The target is a flavin reductase like domain-containing protein.

Target sequence: MKILKSPWTALYPCPVVLVTCTDSKGTANIITLAWNGIVCSEPPTIAIGIRPHRYSCGLIEDSGEFVVNIPSTKILRETDYCGVFSGENIDKFSETKLTSEPSKYVKPPLIKECPVNMECITKSKIPLGSHHLFLGEIVQVHVDKAILDDKGVIDFTKASPFVYNQGEYWSLNKKIGLHGFSTK

Starting minibinder sequence: NDDDDGISREEQDRLRDELIAEAKALAATGRTTPAEDRAAFERSLAGLGDVPARPLDLFRKSFDWHVGQ

The predicted pose of the binder on its target:
């Protein structure tokens, strides 16, 4: 038997990402987001939801560029920190000891400790209410060799990503199947 | 940086920023159509020497965001 609840954002689990962006001087910031997802395969396009008052929202709008970095459980504390504190008066790289590396095409840096990085050029913005939706076209992907298996495929046990569930962080459990298995 | 065909990331940033600023200034005059703005941008791209095709394509995507929105 189901109970009724008022409308709310009940689509969990949410992948957790760290988004890097820069000001006009090239100074980088980091923001943690749970409101994100792949929304198009070709061209490869990611959506991110950011509150307009967050420092990074203006940076992304002004620059038209950002990097989506996929954290591992090894940097859970740093990931949480970047979601709580504003980067306007704080150097998030210094405070977290996360390592910046140059991106190939866009100004915002990669986060070295994130095993996957996606360089994005902003495609559009839609004001929704409490959040702006930004669509970013993914123009370069970086993958840490340490999380690849012998076939060059991501091993998610090694990548160790995590999700956001109602104010909680949850790790992955185990692989339970392959896409298309039901046709056999 | 294994496929940077003679242009640094810093030089890419400089060229992109200059091209976008020029395109924004033209559009801001109110004297051009969107098609004219794009044509002027494409002429500026064609005038760049020795820039690999991939960065040029990405400059077009930046133009779309900054001017074509």
């Amino acid at each position: 038997m189901k109970i009724l609840k008022s409308p709310w954002t009940a689509l969990y689990p949410c992948p957790v990402v760290l988004v890097t962006c820069t000001d006009s001087k090239g100074t980088a910031n980091i923001i943690t987001l749970a409101w994100n997802g792949i929304v198009c395969s070709e061209p490869p396009t990611i959506a991110i939801g950011i509150r307009p008052h967050r420092y990074s929202c203006g940076l992304i709008e002004d620059s038209g560029e950002f990097v989506v970095n996929i954290p591992s459980t090894k940097i859970l504390r740093e990931t949480d920190y970047c979601g709580v504190f504003s980067g306007e008066n704080i150097d998030k790289f210094s405070e977290t000891k996360l390592t910046s590396e140059p991106s190939k095409y866009v100004k915002p840096p990669l986060i070295k400790e994130c095993p996957v990085n996606m360089e994005c050029i902003t495609k559009s913005k839609i004001p929704l209410g409490s959040h702006h939706l930004f669509l970013g076209e993914i123009v370069q992907v970086h993958v840490d060799k340490a999380i690849l298996d012998d076939k060059g495929v991501i091993d998610f046990t090694k990548a160790s990503p995590f999700v956001y569930n109602q104010g909680e962080y949850w790790s992955l459990n185990k692989k339970i199947g392959l896409h298309g298995f039901s046709t056999k | 940086n294994d496929d940077d065909d003679g242009i640094s990331r810093e030089e890419q940033d400089r060229l992109r920023d200059e091209l976008i600023a020029e395109a924004k200034a033209l559009a801001a005059t109110g004297r051009t159509t969107p098609a004219e703005d794009r044509a002027a941008f494409e002429r500026s791209l064609a005038g760049l020497g020795d820039v690999p095709a991939r960065p040029l394509d990405l400059f077009r995507k930046s133009f779309d965001w900054h001017v074509g929105q």

Every structure and outcome here is computed rather than measured.

## Design 1: Arg9Tyr and His66Phe

Binder Arg9, in helix 1, hydrogen-bonds to the backbone of target Ser103 and Val106; binder His66, in helix 3, does so at target Ser63. Arg9Tyr with His66Phe makes predicted binding much weaker. No reliable pose emerges. Lost hydrogen bonds are a plausible cause, but neither change can be singled out.

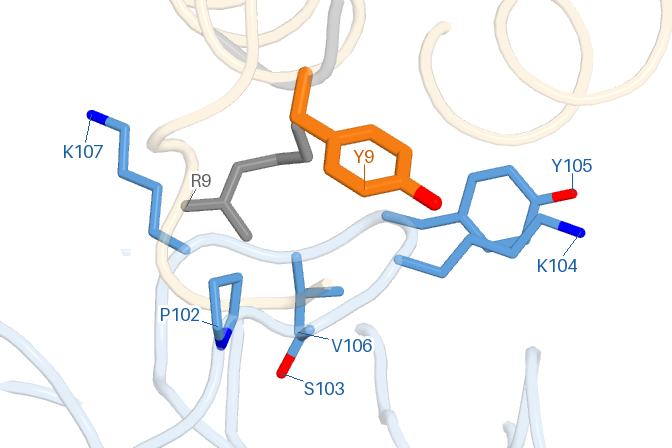
Arg9Tyr overlaid on the earlier pose near target Ser103 and Val106, with the old side chain gray, the new one orange and target residues blue. In every panel, a dashed line is a polar contact in that particular model; some don't hold up in repeat predictions, and the text doesn't count them.

## Design 2: Arg16Ala

Binder Arg16, in helix 1, forms a salt bridge with target Glu65 and lies against the like-charged target Lys107. When Arg16Ala enters the current lead, predicted binding falls sharply. The binder cannot be placed with confidence, which suggests that the bridge outweighs any repulsion.

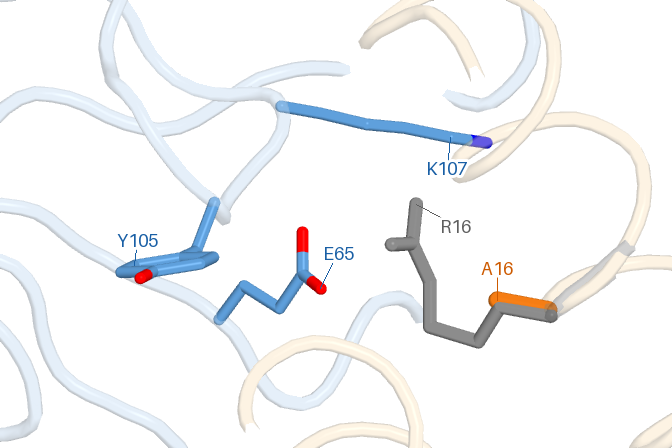
Arg16Ala overlaid on the earlier pose near target Glu65 and Lys107.

## Design 3: Lys61Arg and His66Gln

Binder Lys61, in helix 3, rests on target Ile121 and forms a salt bridge with target Glu137; binder His66 bonds to target Ser63. Lys61Arg with His66Gln: a large predicted regression from the current lead. The pose is uncertain, but keeping a positive charge and a hydrogen-bonding group appears insufficient.

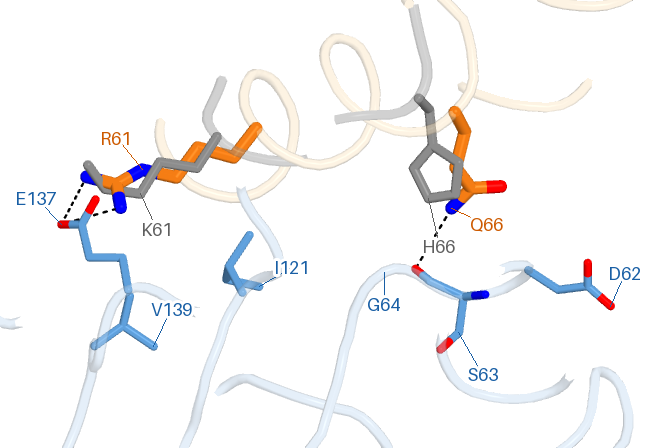
Lys61Arg and His66Gln near target Ser63, Ile121 and Glu137.

## Design 4: Arg54Ile and Lys61Tyr

Binder Arg54, in helix 3, touches target Tyr105 and hydrogen-bonds to the backbone of target Val139; binder Lys61 pairs with target Glu137. Arg54Ile with Lys61Tyr makes modelled binding far weaker. There is no dependable pose, and removing either polar interaction could be responsible.

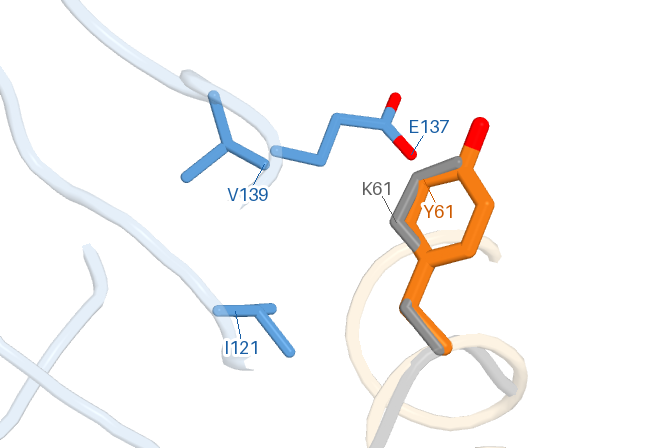
Lys61Tyr overlaid on the earlier pose near target Ile121, Glu137 and Val139.

## Design 5: Lys61Arg

Binder Lys61, which contacts target Ile121 and Glu137, now changes alone. With Lys61Arg in the current lead, predicted binding weakens. Arginine keeps the packing and salt bridge, and binder Arg16 gains a hydrogen bond to the backbone of target Tyr105, so the contacts do not explain the loss.

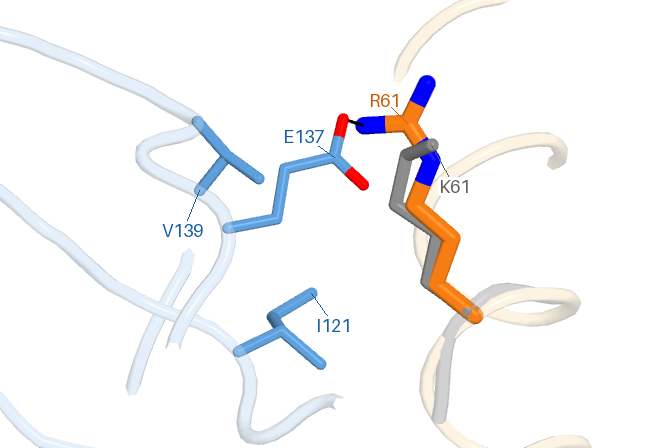
Lys61Arg beside target Ile121, Glu137 and Val139.

## Design 6: Arg16His

Binder Arg16 supplies the salt bridge to target Glu65. Arg16His: a steep computed decline from the current lead. No trustworthy pose results. Histidine is shorter and mostly uncharged at neutral pH, so it probably cannot maintain the bridge.

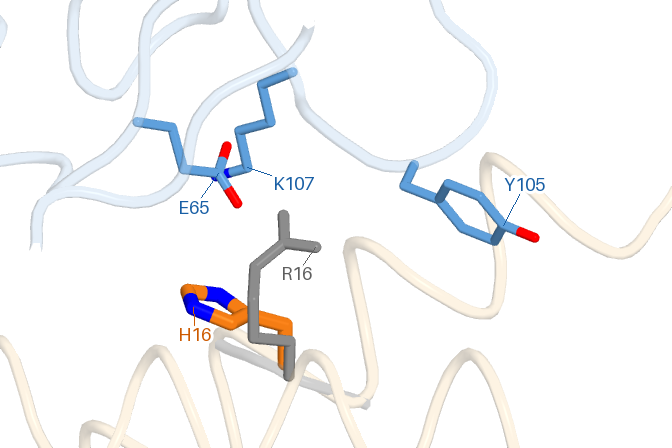
Arg16His overlaid on the earlier pose near target Glu65 and Lys107.

## Design 7: Arg16Glu and Ser62Arg

Binder Arg16 pairs with target Glu65, while binder Ser62, in helix 3, only grazes target Glu65 and Ile121. Arg16Glu with Ser62Arg makes predicted binding weaker. Binder Glu16 puts like charge near target Glu65, but binder Arg62 takes over the salt bridge and leans on target Ile121. The replacement bridge may partly offset the charge reversal.

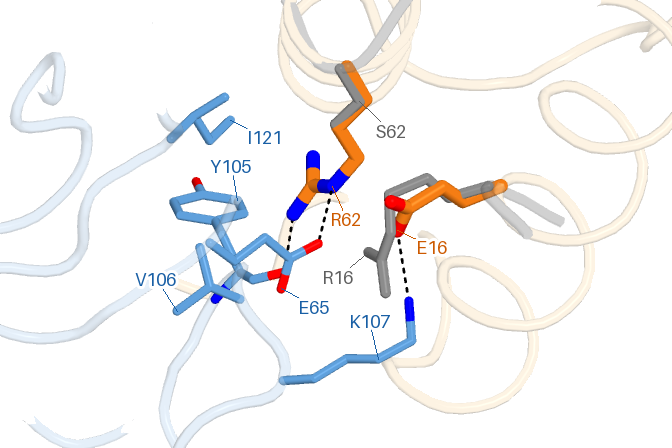
Ser62Arg and Arg16Glu near target Glu65, Lys107 and Ile121.

## Design 8: Asp13Phe and Arg31Glu

Binder Asp13, in helix 1, touches target Lys107; binder Arg31, in a loop, has no lasting target contact. When Asp13Phe and Arg31Glu are introduced, predicted binding improves, and both carry forward in the current lead. Binder Phe13 spreads across target Tyr105, Val106 and Lys107. This broader packing is the likelier cause, although neither change is tested alone.

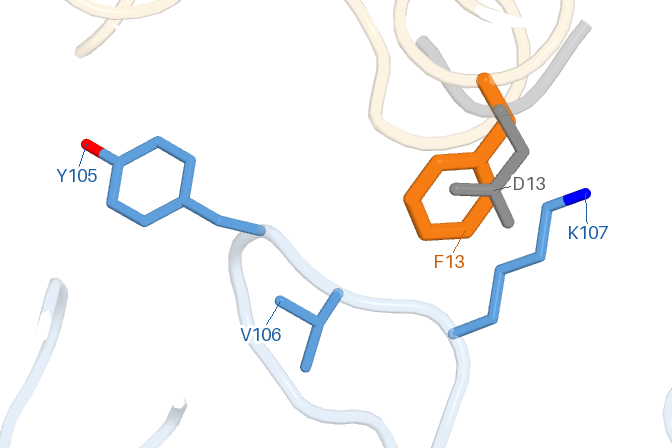
Asp13Phe beside target Tyr105, Val106 and Lys107.

## Design 9: Asp5Ser

Binder Asp5, in a loop, lies against target Tyr105 and hydrogen-bonds to it. Asp5Ser: essentially no predicted difference from the current lead, which keeps aspartate. Serine merely brushes the tyrosine, suggesting that this hydrogen bond contributes little.

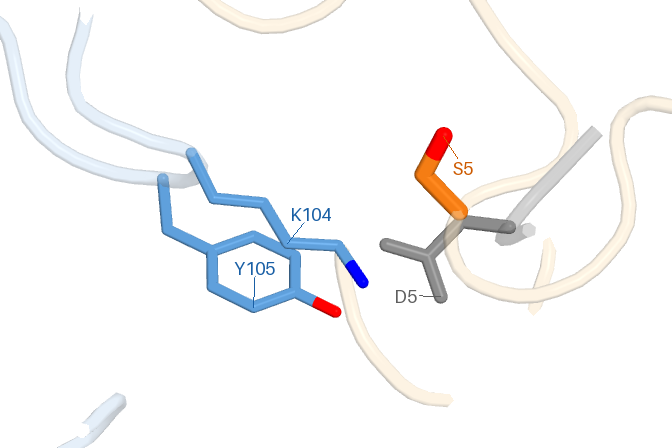
Asp5Ser near target Lys104 and Tyr105.

## Design 10: Lys61Phe

Binder Lys61 combines packing against target Ile121 with a salt bridge to target Glu137. Lys61Phe makes computed binding much weaker. The ring touches both residues but cannot pair with the carboxylate, so the missing charge probably matters. A new hydrogen bond from binder Arg9 to the backbone of target Lys107 does not compensate.

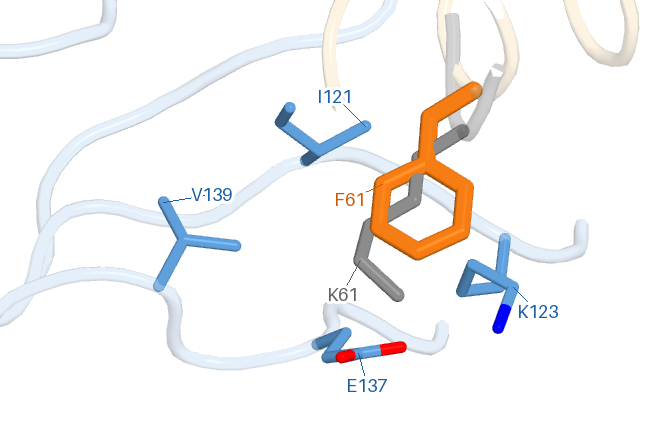
Lys61Phe beside target Ile121 and Glu137.

## Design 11: Asp37Asn and Ser62Thr

Binder Asp37, in helix 2, makes no persistent target contact, and binder Ser62 skims target Ile121. Once Asp37Asn and Ser62Thr are added, predicted binding strengthens, and both join the current lead. The new residues engage the target as little as the old ones, leaving the gain unexplained by contacts.

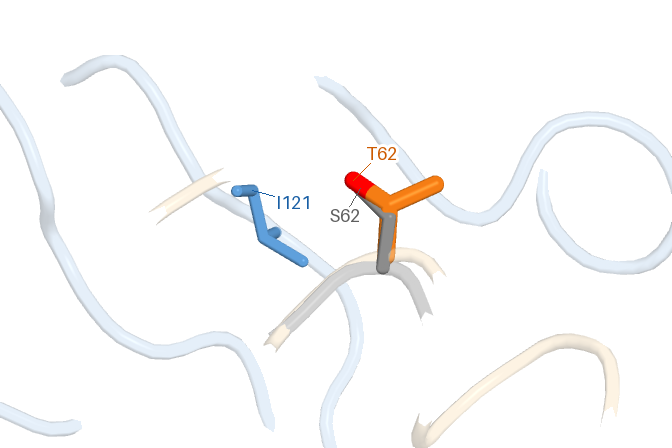
Ser62Thr near target Ile121.

## Design 12: Phe13Tyr

Binder Phe13 covers target Tyr105, Val106 and Lys107. Phe13Tyr: a large predicted setback from the current lead. The new tyrosine hydrogen-bonds to the backbone of target Val106 but loses its packing against target Tyr105, and binder Arg9 loses its own bond to Val106. The added hydroxyl may shift the ring and compete with that arginine.

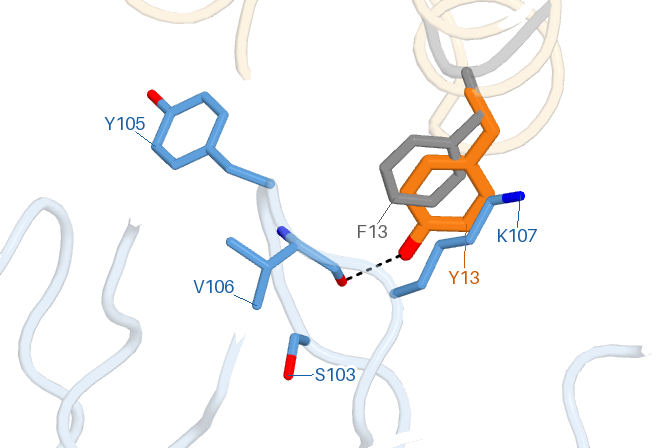
Phe13Tyr beside target Tyr105, Val106 and Lys107.

## Design 13: His66Tyr

Binder His66 touches target Ser63 and hydrogen-bonds to its backbone. His66Tyr makes predicted binding weaker. Tyrosine contacts both target Asp62 and Ser63 and bonds to their backbones, so the contacts offer no clear reason for the decline.

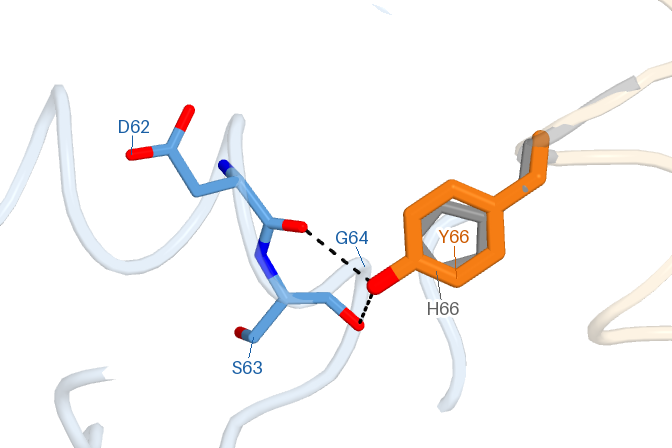
His66Tyr beside target Asp62, Ser63 and Gly64.

## Design 14: Asp2Ser and Trp65Arg

Binder Asp2, in a loop, grazes target Lys104. Binder Trp65, in helix 3, hydrogen-bonds to the backbone of target Glu61 and spans target Glu61, Gly64 and Thr122 through Lys125. When Asp2Ser and Trp65Arg enter the current lead, modelled binding drops sharply.

Binder Ser2 makes no stable target contact, while binder Asp5 gains a salt bridge to target Lys104. Binder Arg65 keeps the hydrogen bond but packs against only target Gly64 and Thr122. Losing the aromatic ring, or adding positive charge near the target's lysines, may be responsible, though the change is not isolated.

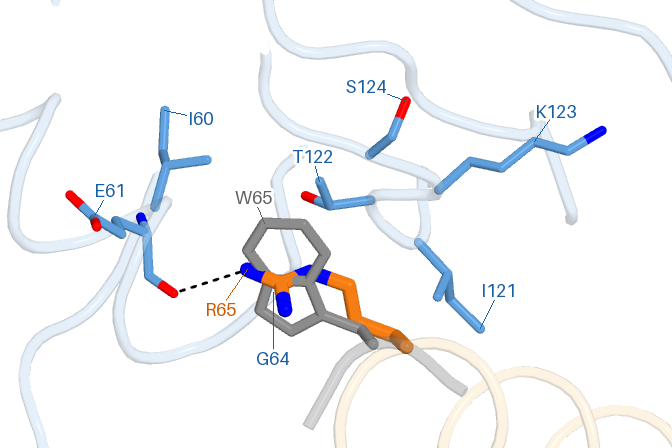
Trp65Arg near target Glu61, Gly64 and Thr122.

## Design 15: Arg16Leu and Leu58Gln

Binder Arg16 pairs with target Glu65; binder Leu58, in helix 3, nestles against target Tyr105, Ile121 and Val139. Arg16Leu with Leu58Gln: a severe predicted regression from the current lead. The pose is unreliable. Removing the salt bridge or putting a polar amide on a hydrophobic patch could each contribute.

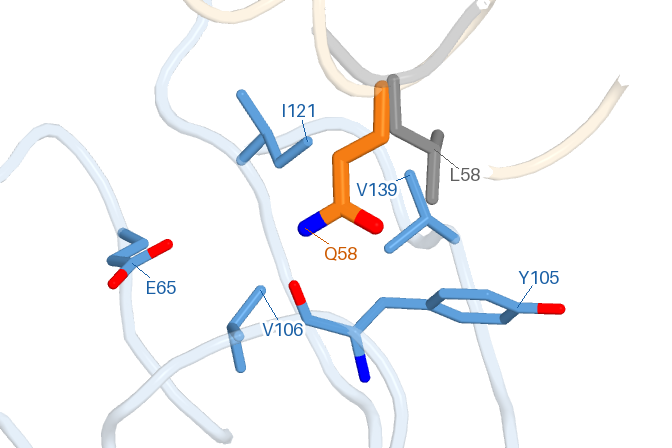
Leu58Gln overlaid on the earlier pose near target Tyr105, Ile121 and Val139.

## Design 16: Arg16Gln

Binder Arg16 bridges to target Glu65, close to target Lys107. Arg16Gln makes predicted binding far weaker. No convincing pose is found. Glutamine can hydrogen-bond but is neutral, again suggesting that target Glu65 needs a positive partner.

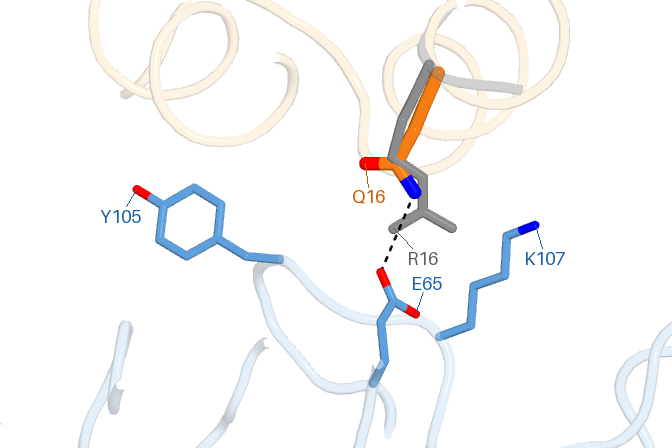
Arg16Gln near target Glu65, Tyr105 and Lys107.

## Design 17: Phe13Leu and Trp65Tyr

Binder Phe13 lies along target Tyr105 through Lys107; binder Trp65 spans target Glu61, Gly64 and Thr122 through Lys125. When Phe13Leu and Trp65Tyr are introduced, predicted binding is essentially unchanged, and neither is kept.

Binder Leu13 touches target Val106 and Lys107, while binder Gln12 and Arg9 gain packing against target Tyr105 and Lys104, respectively. Binder Tyr65 retains the backbone bond to target Glu61 and contacts target Gly64, Thr122 and Ser124. The smaller residues may preserve enough hydrophobic and aromatic character, with neighbors making up the difference.

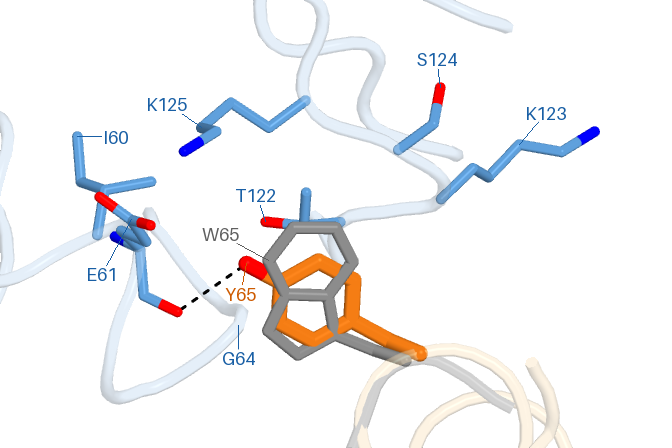
Trp65Tyr near target Glu61, Gly64, Thr122 and Ser124.

## Design 18: Gln12Phe

Binder Gln12, in helix 1, hydrogen-bonds to the backbone of target Tyr105. Gln12Phe: a predicted improvement on the current lead, and the change is kept. Phenylalanine rests against that tyrosine. Aromatic packing appears to outweigh losing both the glutamine's hydrogen bond and the one from binder Arg9 to target Val106.

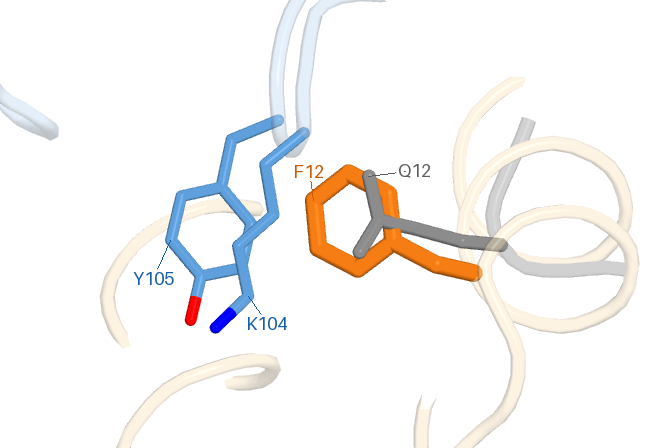
Gln12Phe beside target Lys104 and Tyr105.

## What the predictions favor

The best design carries Gln12Phe, Asp13Phe, Arg31Glu, Asp37Asn and Ser62Thr. It is predicted to bind far better than the start, with a confidently modelled interface.

Final sequence: NDDDDGISREEFFRLRDELIAEAKALAATGETTPAENRAAFERSLAGLGDVPARPLDLFRKTFDWHVGQ

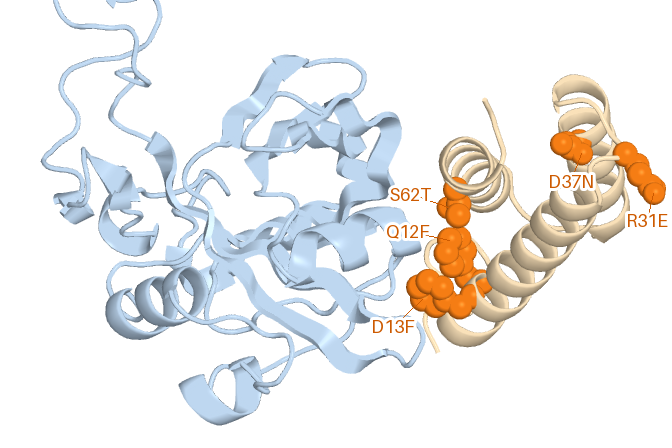
The final complex, with the target pale blue, the binder pale orange and side chains that differ from the start as orange spheres.

On binder helix 1, the predictions favor hydrophobic side chains at positions 12 and 13, facing the target loop from Tyr105 to Lys107, and arginine at 16 to pair with target Glu65. The best design also retains binder Arg9, bonded to the backbone of target Ser103, and binder Asp17, paired with target Lys107, though neither is tested alone.

On binder helix 3, they favor lysine at 61 for target Glu137, histidine at 66 for target Ser63, and probably an aromatic hydrogen-bond donor at 65. Binder Leu58 covers the target's hydrophobic patch and binder Arg54 bonds to the backbone of target Val139, although the evidence for both comes from paired changes.

The predictions argue against leaving target Glu65 without a positive partner, and against giving the binder tyrosine at 13 or 66, or arginine or phenylalanine at 61. Even a conservative change or an added hydrogen bond can lower predicted binding on this surface.